# An antibody Fv against a cysteine-rich CPXCG protein

Target, the cysteine-rich CPXCG protein from Verrucomicrobiota: MFTTPVTCPSCFQEFEVPAPSFDEVPCDVDYDCEVCCRPLRIFFSEDDGEVIGTAYGLGESGPYG

Starting Fv, with the heavy (HC) and light (LC) chains each numbered sequentially: VH: EVQLVESGGGLVQPGGSLRLSCAASGYTFRYHAIHWVRQAPGKGLEWIGGIETSDGRTIFSPKFKGRFTISADTSKNTAYLQMNSLRAEDTAVYYCARNYSKDGLAYWGQGTLVTVSS VL: DIQMTQSPSSLSASVGDRVTITCRASSSDSNLTVHWYQQKPGKAPKLLIYSTDKLDSGVPSRFSGSRSGTDFTLTISSLQPEDFATYYCQQVYDGVTFGQGTKVEIK

Co-folded model of the target and the binder:
């Protein structure tokens, strides 16, 4: 339905991912980069009334450590 | 329409510092990373690094780590390239650029020239 | 750190010729991906091909991209006068790295 862009921390390329509903944030999902195929963890949060996704490589700390 | 406009280039002496700006418009700034790329006169493209504008995380080509820093001010829709300890080999046109989904760097500014010379 | 060795450095060709430009990667990883850019004098680069073989919007079909092993290839099937430019590959698997460029001159 709705998507939000994220940037892969390894290849620094951007792709669109399905955005969770506002009720579901904050949350995270596992997701493979659509460009380099590396596994990622995407953290979704709310900012200024919109859902934002940030991607971290596996083994990286997310926004909460 | 998406626009990126670089500014802050000019003449600077070796050892000096300079801050370039990349003013973005036509899209939601915090959703898209900004890349910095340079090109010395008559030479090829060289990726410097980038910034994830939503959280301020940066990545650098190993060549530039230490002397250059990248930052962003989301209230101004602007990214910055801070260059310190400049050398003659840093003379180049400096571009900022943005992805369009997985289409690589589809949006580029016009570039700003930095000349490092006594 | 992935190196991209682009060849040739320059070439001259006639209108209508088939032109091939190659970037060789220092890694054989099957997930390695390359974008291709065209740059005309005094202008910012323009994206031509993304994800190794996909044409960007508005790019003529005479341009194509492919991969064989560690070699990534940009092909212009029938060179046109407006194709005079410098071409760059960009790997986007491990960080970002540009090739050195190939200048195409039309004779």

Every structure and every effect on binding is a computational call based on a predicted interface, not a measurement.

## The CDR loops facing target Tyr56, Val35 and Glu14

For the candidate carrying HC Arg57Val, predicted association with the target is strongly disfavored relative to the starting design. The CDR2 arginine hydrogen-bonds to the backbone of target Ala55 and lies against target Tyr56. Valine is short and has no side-chain donor, which probably explains why no reliable complex emerges.

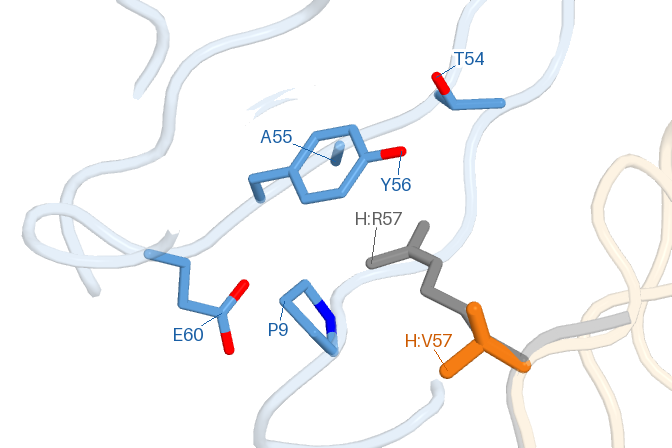
HC Arg57Val overlaid on the earlier pose near target Ala55 and Tyr56, with the old side chain gray, the new one orange and target residues blue. The close-ups each come from a single predicted structure, whose polar contacts are dashed; the text counts only contacts that most of the models share.

In the LC Thr33Leu candidate, modelled recognition of the target is poorer. This CDR1 threonine only grazes target Val35, and with leucine the binding mode becomes uncertain. So light a contact does little to explain the loss.

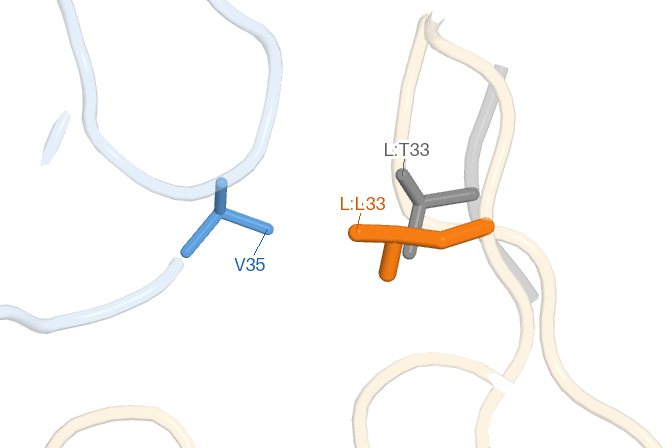
LC Thr33Leu beside target Val35.

With HC Ser101Lys, the computed interaction is greatly weakened. The CDR3 serine hydrogen-bonds to target Glu14 through its backbone. Lysine could in principle keep that bond and complement the nearby acids, yet it yields no dependable pose. Its length may be hard to accommodate.

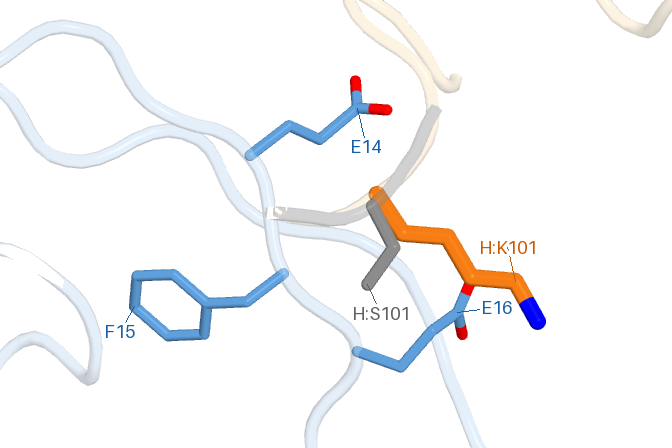
HC Ser101Lys with target Glu14, Phe15 and Glu16.

Predicted binding after HC Arg57Glu + HC Lys102Arg is much weaker, and the complex is poorly defined. In the lead, CDR3 Lys102 pairs backbone to backbone with target Glu14 and forms a salt bridge with target Glu34. Arginine keeps that charge, whereas glutamate at 57 cannot donate the bond to target Ala55. The charge reversal is a plausible cause, but the mutations are not separated.

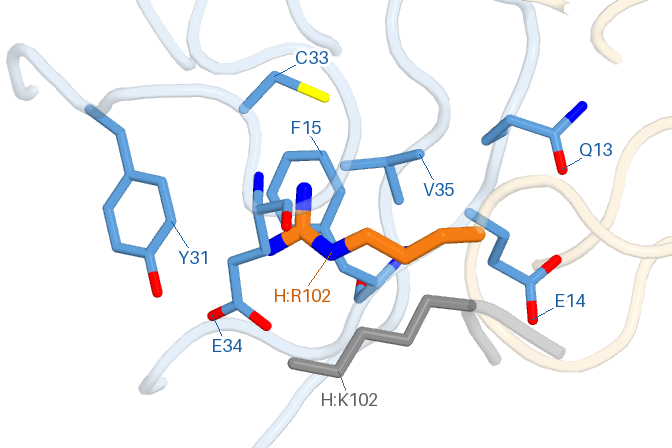
HC Lys102Arg overlaid on the earlier pose near target Glu14, Phe15 and Glu34.

The HC Ser101Asn + LC Val92Ala candidate's affinity is estimated to be higher than that of the starting design. Asn101 keeps the backbone bond to target Glu14 and adds a hydrogen bond to the backbone of target Glu16, a job suited to a short amide. In LC CDR3, Ala92 rests against target Gln13 as valine did.

Elsewhere, HC Ser54 gains a hydrogen bond to target Thr54, HC Arg57 gains a salt bridge with target Glu60, and HC Lys102 settles against target Glu34. Neither mutation can be credited alone, and both carry forward in the current lead.

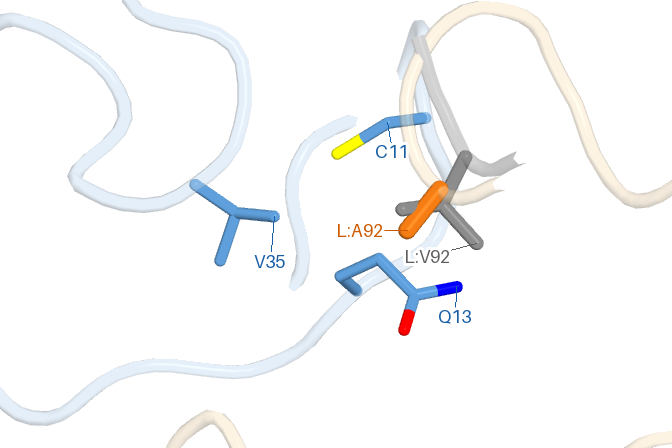
LC Val92Ala with target Cys11, Gln13 and Val35.

## HC CDR2 at target Phe12 and Thr54

For the candidate carrying HC Gly50Asp, modelled association is heavily disfavored relative to the current lead. Gly50 sits at the edge of contact with target Phe12. Aspartate gives no trustworthy pose, perhaps because it puts both bulk and charge beside an aromatic ring.

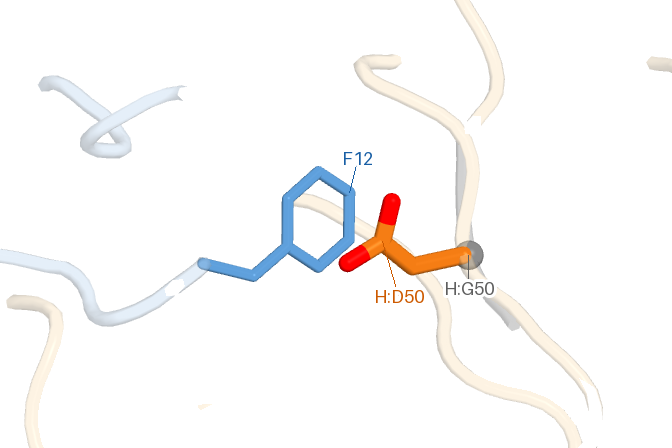
HC Gly50Asp overlaid on the earlier pose near target Phe12.

In the HC Ser54Tyr candidate, predicted recognition is far poorer. The serine's hydrogen bond to target Thr54 is newly acquired in the lead. Tyrosine also has a hydroxyl, but holds it beyond a large ring, probably too far out to make the same bond. The Fv cannot be placed with confidence.

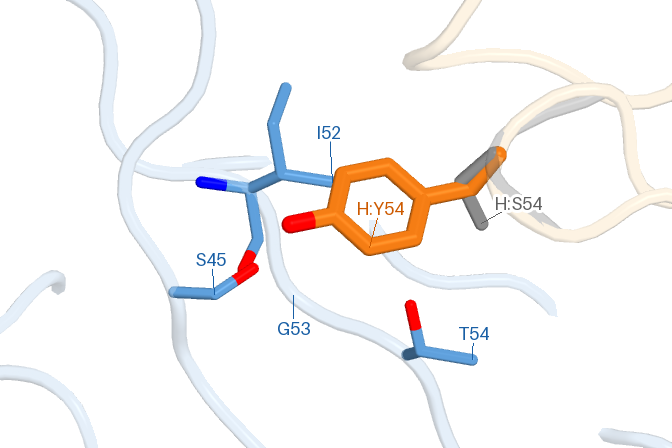
HC Ser54Tyr overlaid on the earlier pose near target Ile52, Gly53 and Thr54.

With HC Gly50Ser, the computed interaction is weakened. Serine finds no consistent target partner, and HC Ala33 loses its packing against target Phe12, although LC Asn31 picks up a contact with target Cys36. Together with the aspartate result, this suggests that glycine leaves room the phenylalanine needs.

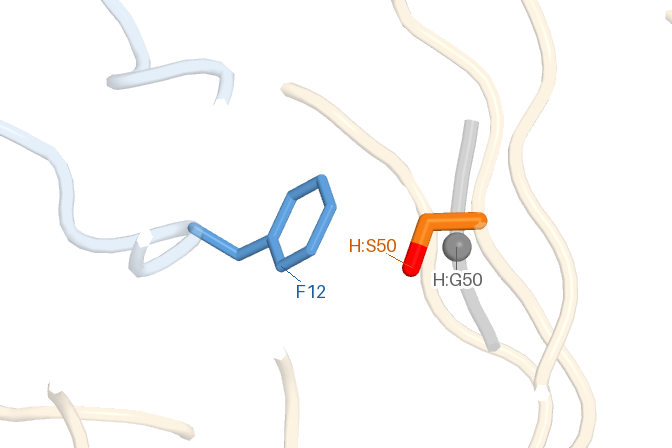
HC Gly50Ser beside target Phe12.

## The LC at target Gln13 and Val35

Binding after LC Val96His is predicted to be much weaker. This CDR3 valine just brushes target Cys11 and Gln13, and histidine leaves the docking unresolved. A larger, polar ring may crowd the spot where target Gln13 meets the LC.

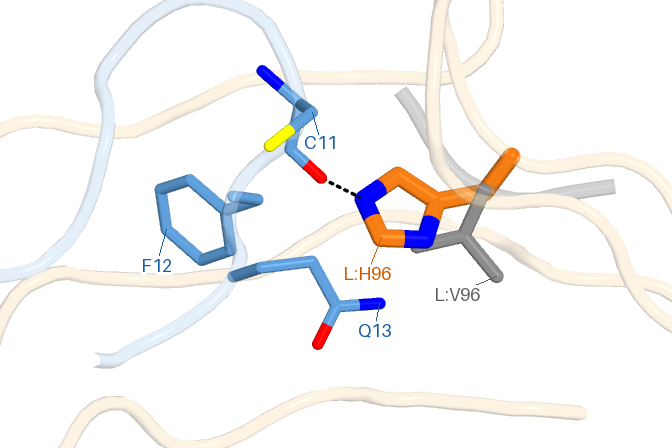
LC Val96His with target Cys11, Phe12 and Gln13.

The LC Gln90Asn candidate's affinity is estimated to be far lower than that of the current lead. Gln90, also in CDR3, makes only marginal contact with target Gln13. Asparagine is the same amide one carbon shorter, yet no convincing complex forms. The target contacts do not account for this.

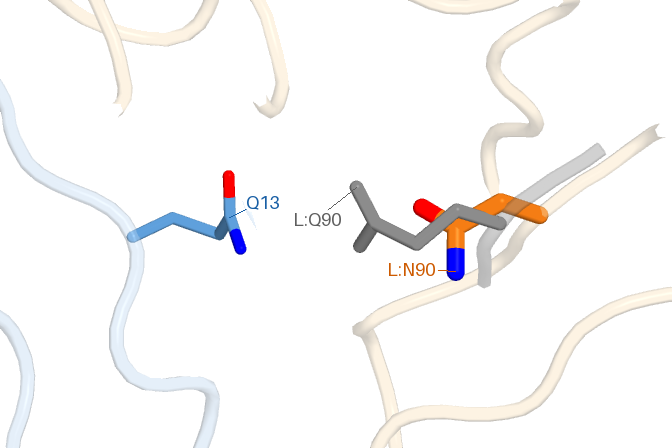
LC Gln90Asn beside target Gln13.

For the candidate carrying LC Thr33Met + LC Gln90Leu, predicted association is strongly disfavored, with no settled pose. Two polar residues that lightly touch target Val35 and Gln13, respectively, become hydrophobic. Their shares of the loss are unknown, though both may help to shape the binder's own loops.

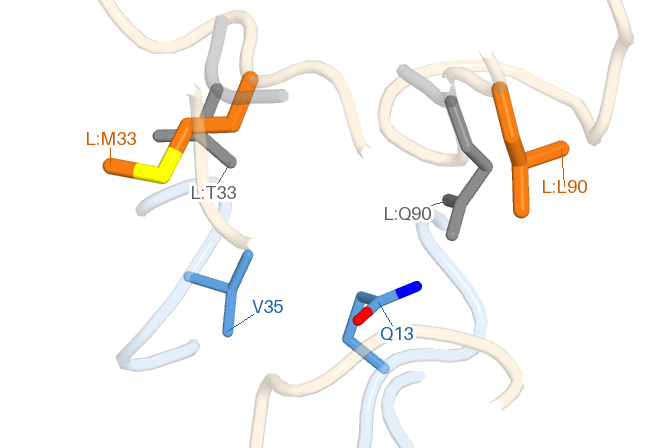
LC Thr33Met + LC Gln90Leu with target Gln13 and Val35.

## The CDR loops at target Glu50, Gln13 and Glu34

In the HC Tyr31Trp + HC Arg57Lys candidate, modelled recognition is far poorer, and the binding mode is unclear. CDR1 Tyr31 lies against target Pro5, Glu50 and Ile52 and hydrogen-bonds to Glu50. Tryptophan is bulkier and lacks the hydroxyl. Lysine at 57 stays positive but loses the guanidinium group, which may be needed to serve target Ala55, Tyr56 and Glu60 at once. Either mutation could be responsible.

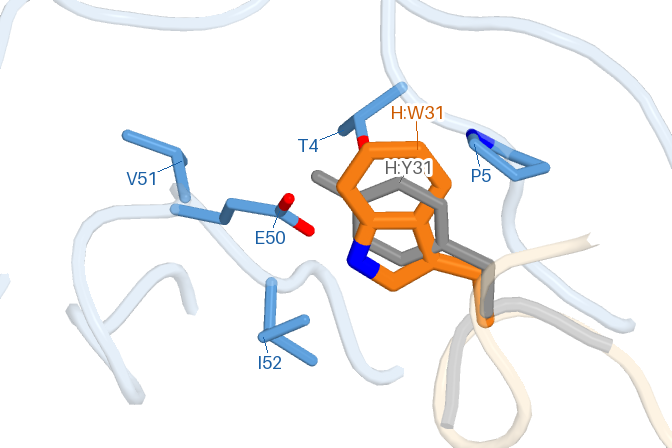
HC Tyr31Trp overlaid on the earlier pose near target Pro5, Glu50 and Ile52.

With HC Asn99His, the computed interaction is strengthened. In the lead, this CDR3 asparagine only packs against target Glu14. Histidine keeps that contact, packs against target Gln13 too, and restores a hydrogen bond to Gln13 that the starting design had. Its flat, polar ring seems well suited to spanning both residues. His99 joins the current lead.

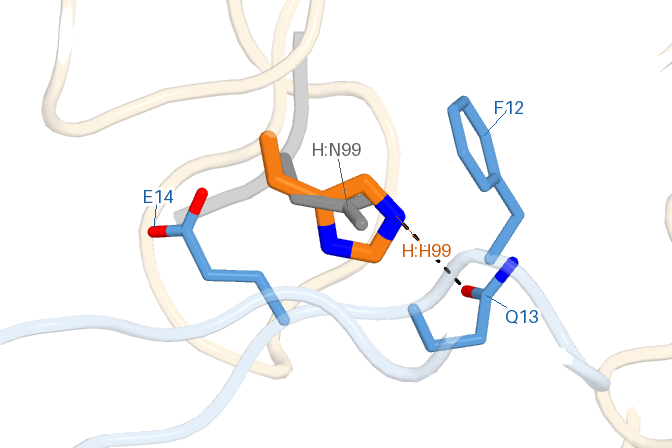
HC Asn99His with target Phe12, Gln13 and Glu14.

Predicted binding after HC Lys102His + LC Thr33Val is much weaker, and no reliable pose is found. Histidine is shorter than lysine and mostly neutral, so it is unlikely to keep the salt bridge with target Glu34. Valine preserves threonine's shape near target Val35 but removes its hydroxyl. The two effects cannot be disentangled.

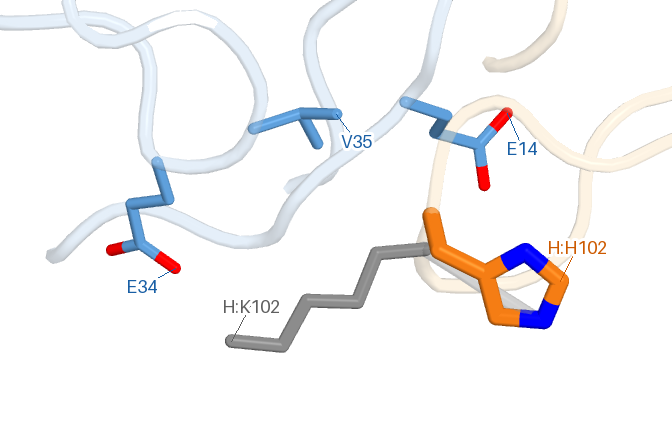
HC Lys102His overlaid on the earlier pose near target Glu14, Glu34 and Val35.

The LC Ala92Tyr candidate's affinity is estimated to be far below that of the current lead. Both alanine and the original valine fit against target Gln13, while tyrosine gives no well-defined complex. The space is probably too tight for an aromatic ring.

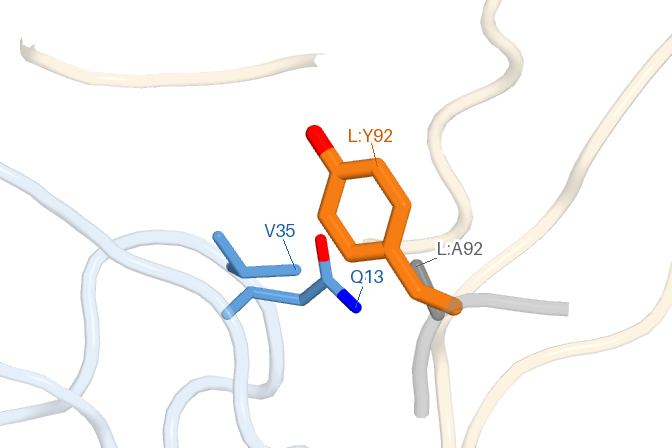
LC Ala92Tyr with target Gln13 and Val35.

For the candidate carrying HC Lys102Tyr, computed association is sharply disfavored, and the pose is uncertain. Tyrosine cannot form the salt bridge with target Glu34, and its bulk may disturb the backbone pairing with target Glu14. A slender, positive side chain appears to suit this site.

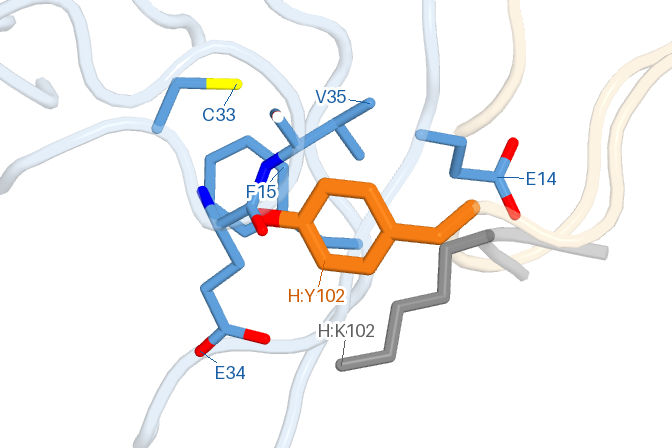
HC Lys102Tyr overlaid on the earlier pose near target Glu14, Phe15 and Glu34.

## HC CDR1 at target Pro5, Glu50 and Ile52

In the HC Tyr31Phe candidate, predicted recognition is poorer. The ring still packs against target Pro5, Glu50 and Ile52, but the hydrogen bond to Glu50 goes with the hydroxyl. HC Arg30 gains a bond to the backbone of target Asp47, while HC Asp55 loses contact with target Thr54. Packing alone seems insufficient at position 31.

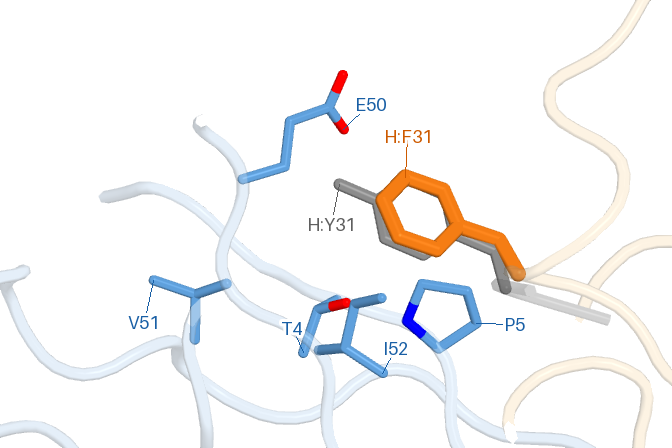
HC Tyr31Phe with target Pro5, Glu50 and Ile52.

With HC Tyr31Lys, the modelled interaction is strengthened. Lysine keeps all three packing contacts and replaces the hydrogen bond to target Glu50 with a salt bridge. Hydrogen bonds also appear from HC Thr28 to target Glu50, and from HC His35 and His99 to the backbones of target Phe12 and Glu14, respectively. A polar partner for Glu50 thus appears to matter more than an aromatic ring. Lys31 is carried forward.

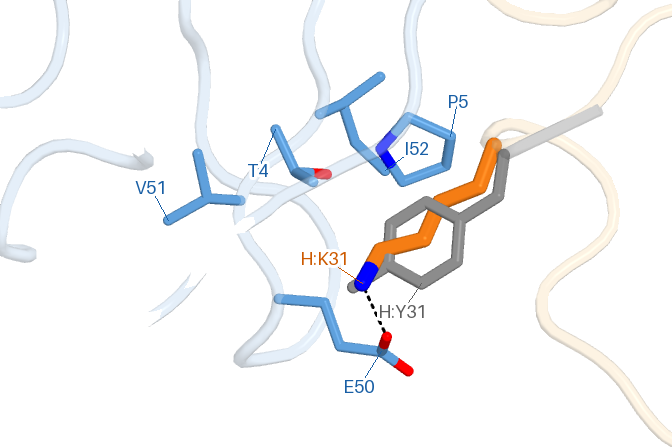
HC Tyr31Lys with target Pro5, Glu50 and Ile52.

## The whole interface

The best design combines HC Tyr31Lys + HC Asn99His + HC Ser101Asn + LC Val92Ala. Its interface is modelled with confidence, and it is predicted to bind far better than the starting Fv.

Final sequence: VH: EVQLVESGGGLVQPGGSLRLSCAASGYTFRKHAIHWVRQAPGKGLEWIGGIETSDGRTIFSPKFKGRFTISADTSKNTAYLQMNSLRAEDTAVYYCARHYNKDGLAYWGQGTLVTVSS VL: DIQMTQSPSSLSASVGDRVTITCRASSSDSNLTVHWYQQKPGKAPKLLIYSTDKLDSGVPSRFSGSRSGTDFTLTISSLQPEDFATYYCQQAYDGVTFGQGTKVEIK

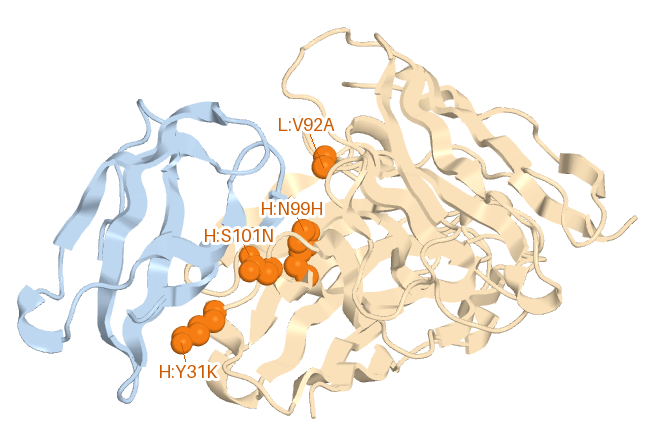
The final complex, with the target pale blue, the binder pale orange and side chains that differ from the start as orange spheres.

The predictions favor positive side chains opposite the target's acids: HC Lys31 at Glu50, HC Lys102 at Glu34 and HC Arg57 at Glu60, with HC Arg30 at Asp47 retained throughout. Charge alone is not enough, since lysine at HC 101 is disfavored, as are the paired mutations that include Arg57Lys or Lys102Arg.

Along the target strand from Phe12 to Glu16, they favor compact hydrogen-bonding residues, namely HC His99 and Asn101, alongside the unchanged HC His32, HC His35 and LC His35. Small residues are preferred at close quarters: HC Gly50 by target Phe12, HC Ser54 by target Thr54, and LC Ala92 and Val96 by target Gln13.

The predictions argue against adding bulk at those tight spots, leaving target Glu50 without a polar partner, or shortening HC Arg57. They also favor keeping LC Thr33 and Gln90, where every candidate with a replacement fares worse despite how little these residues touch the target.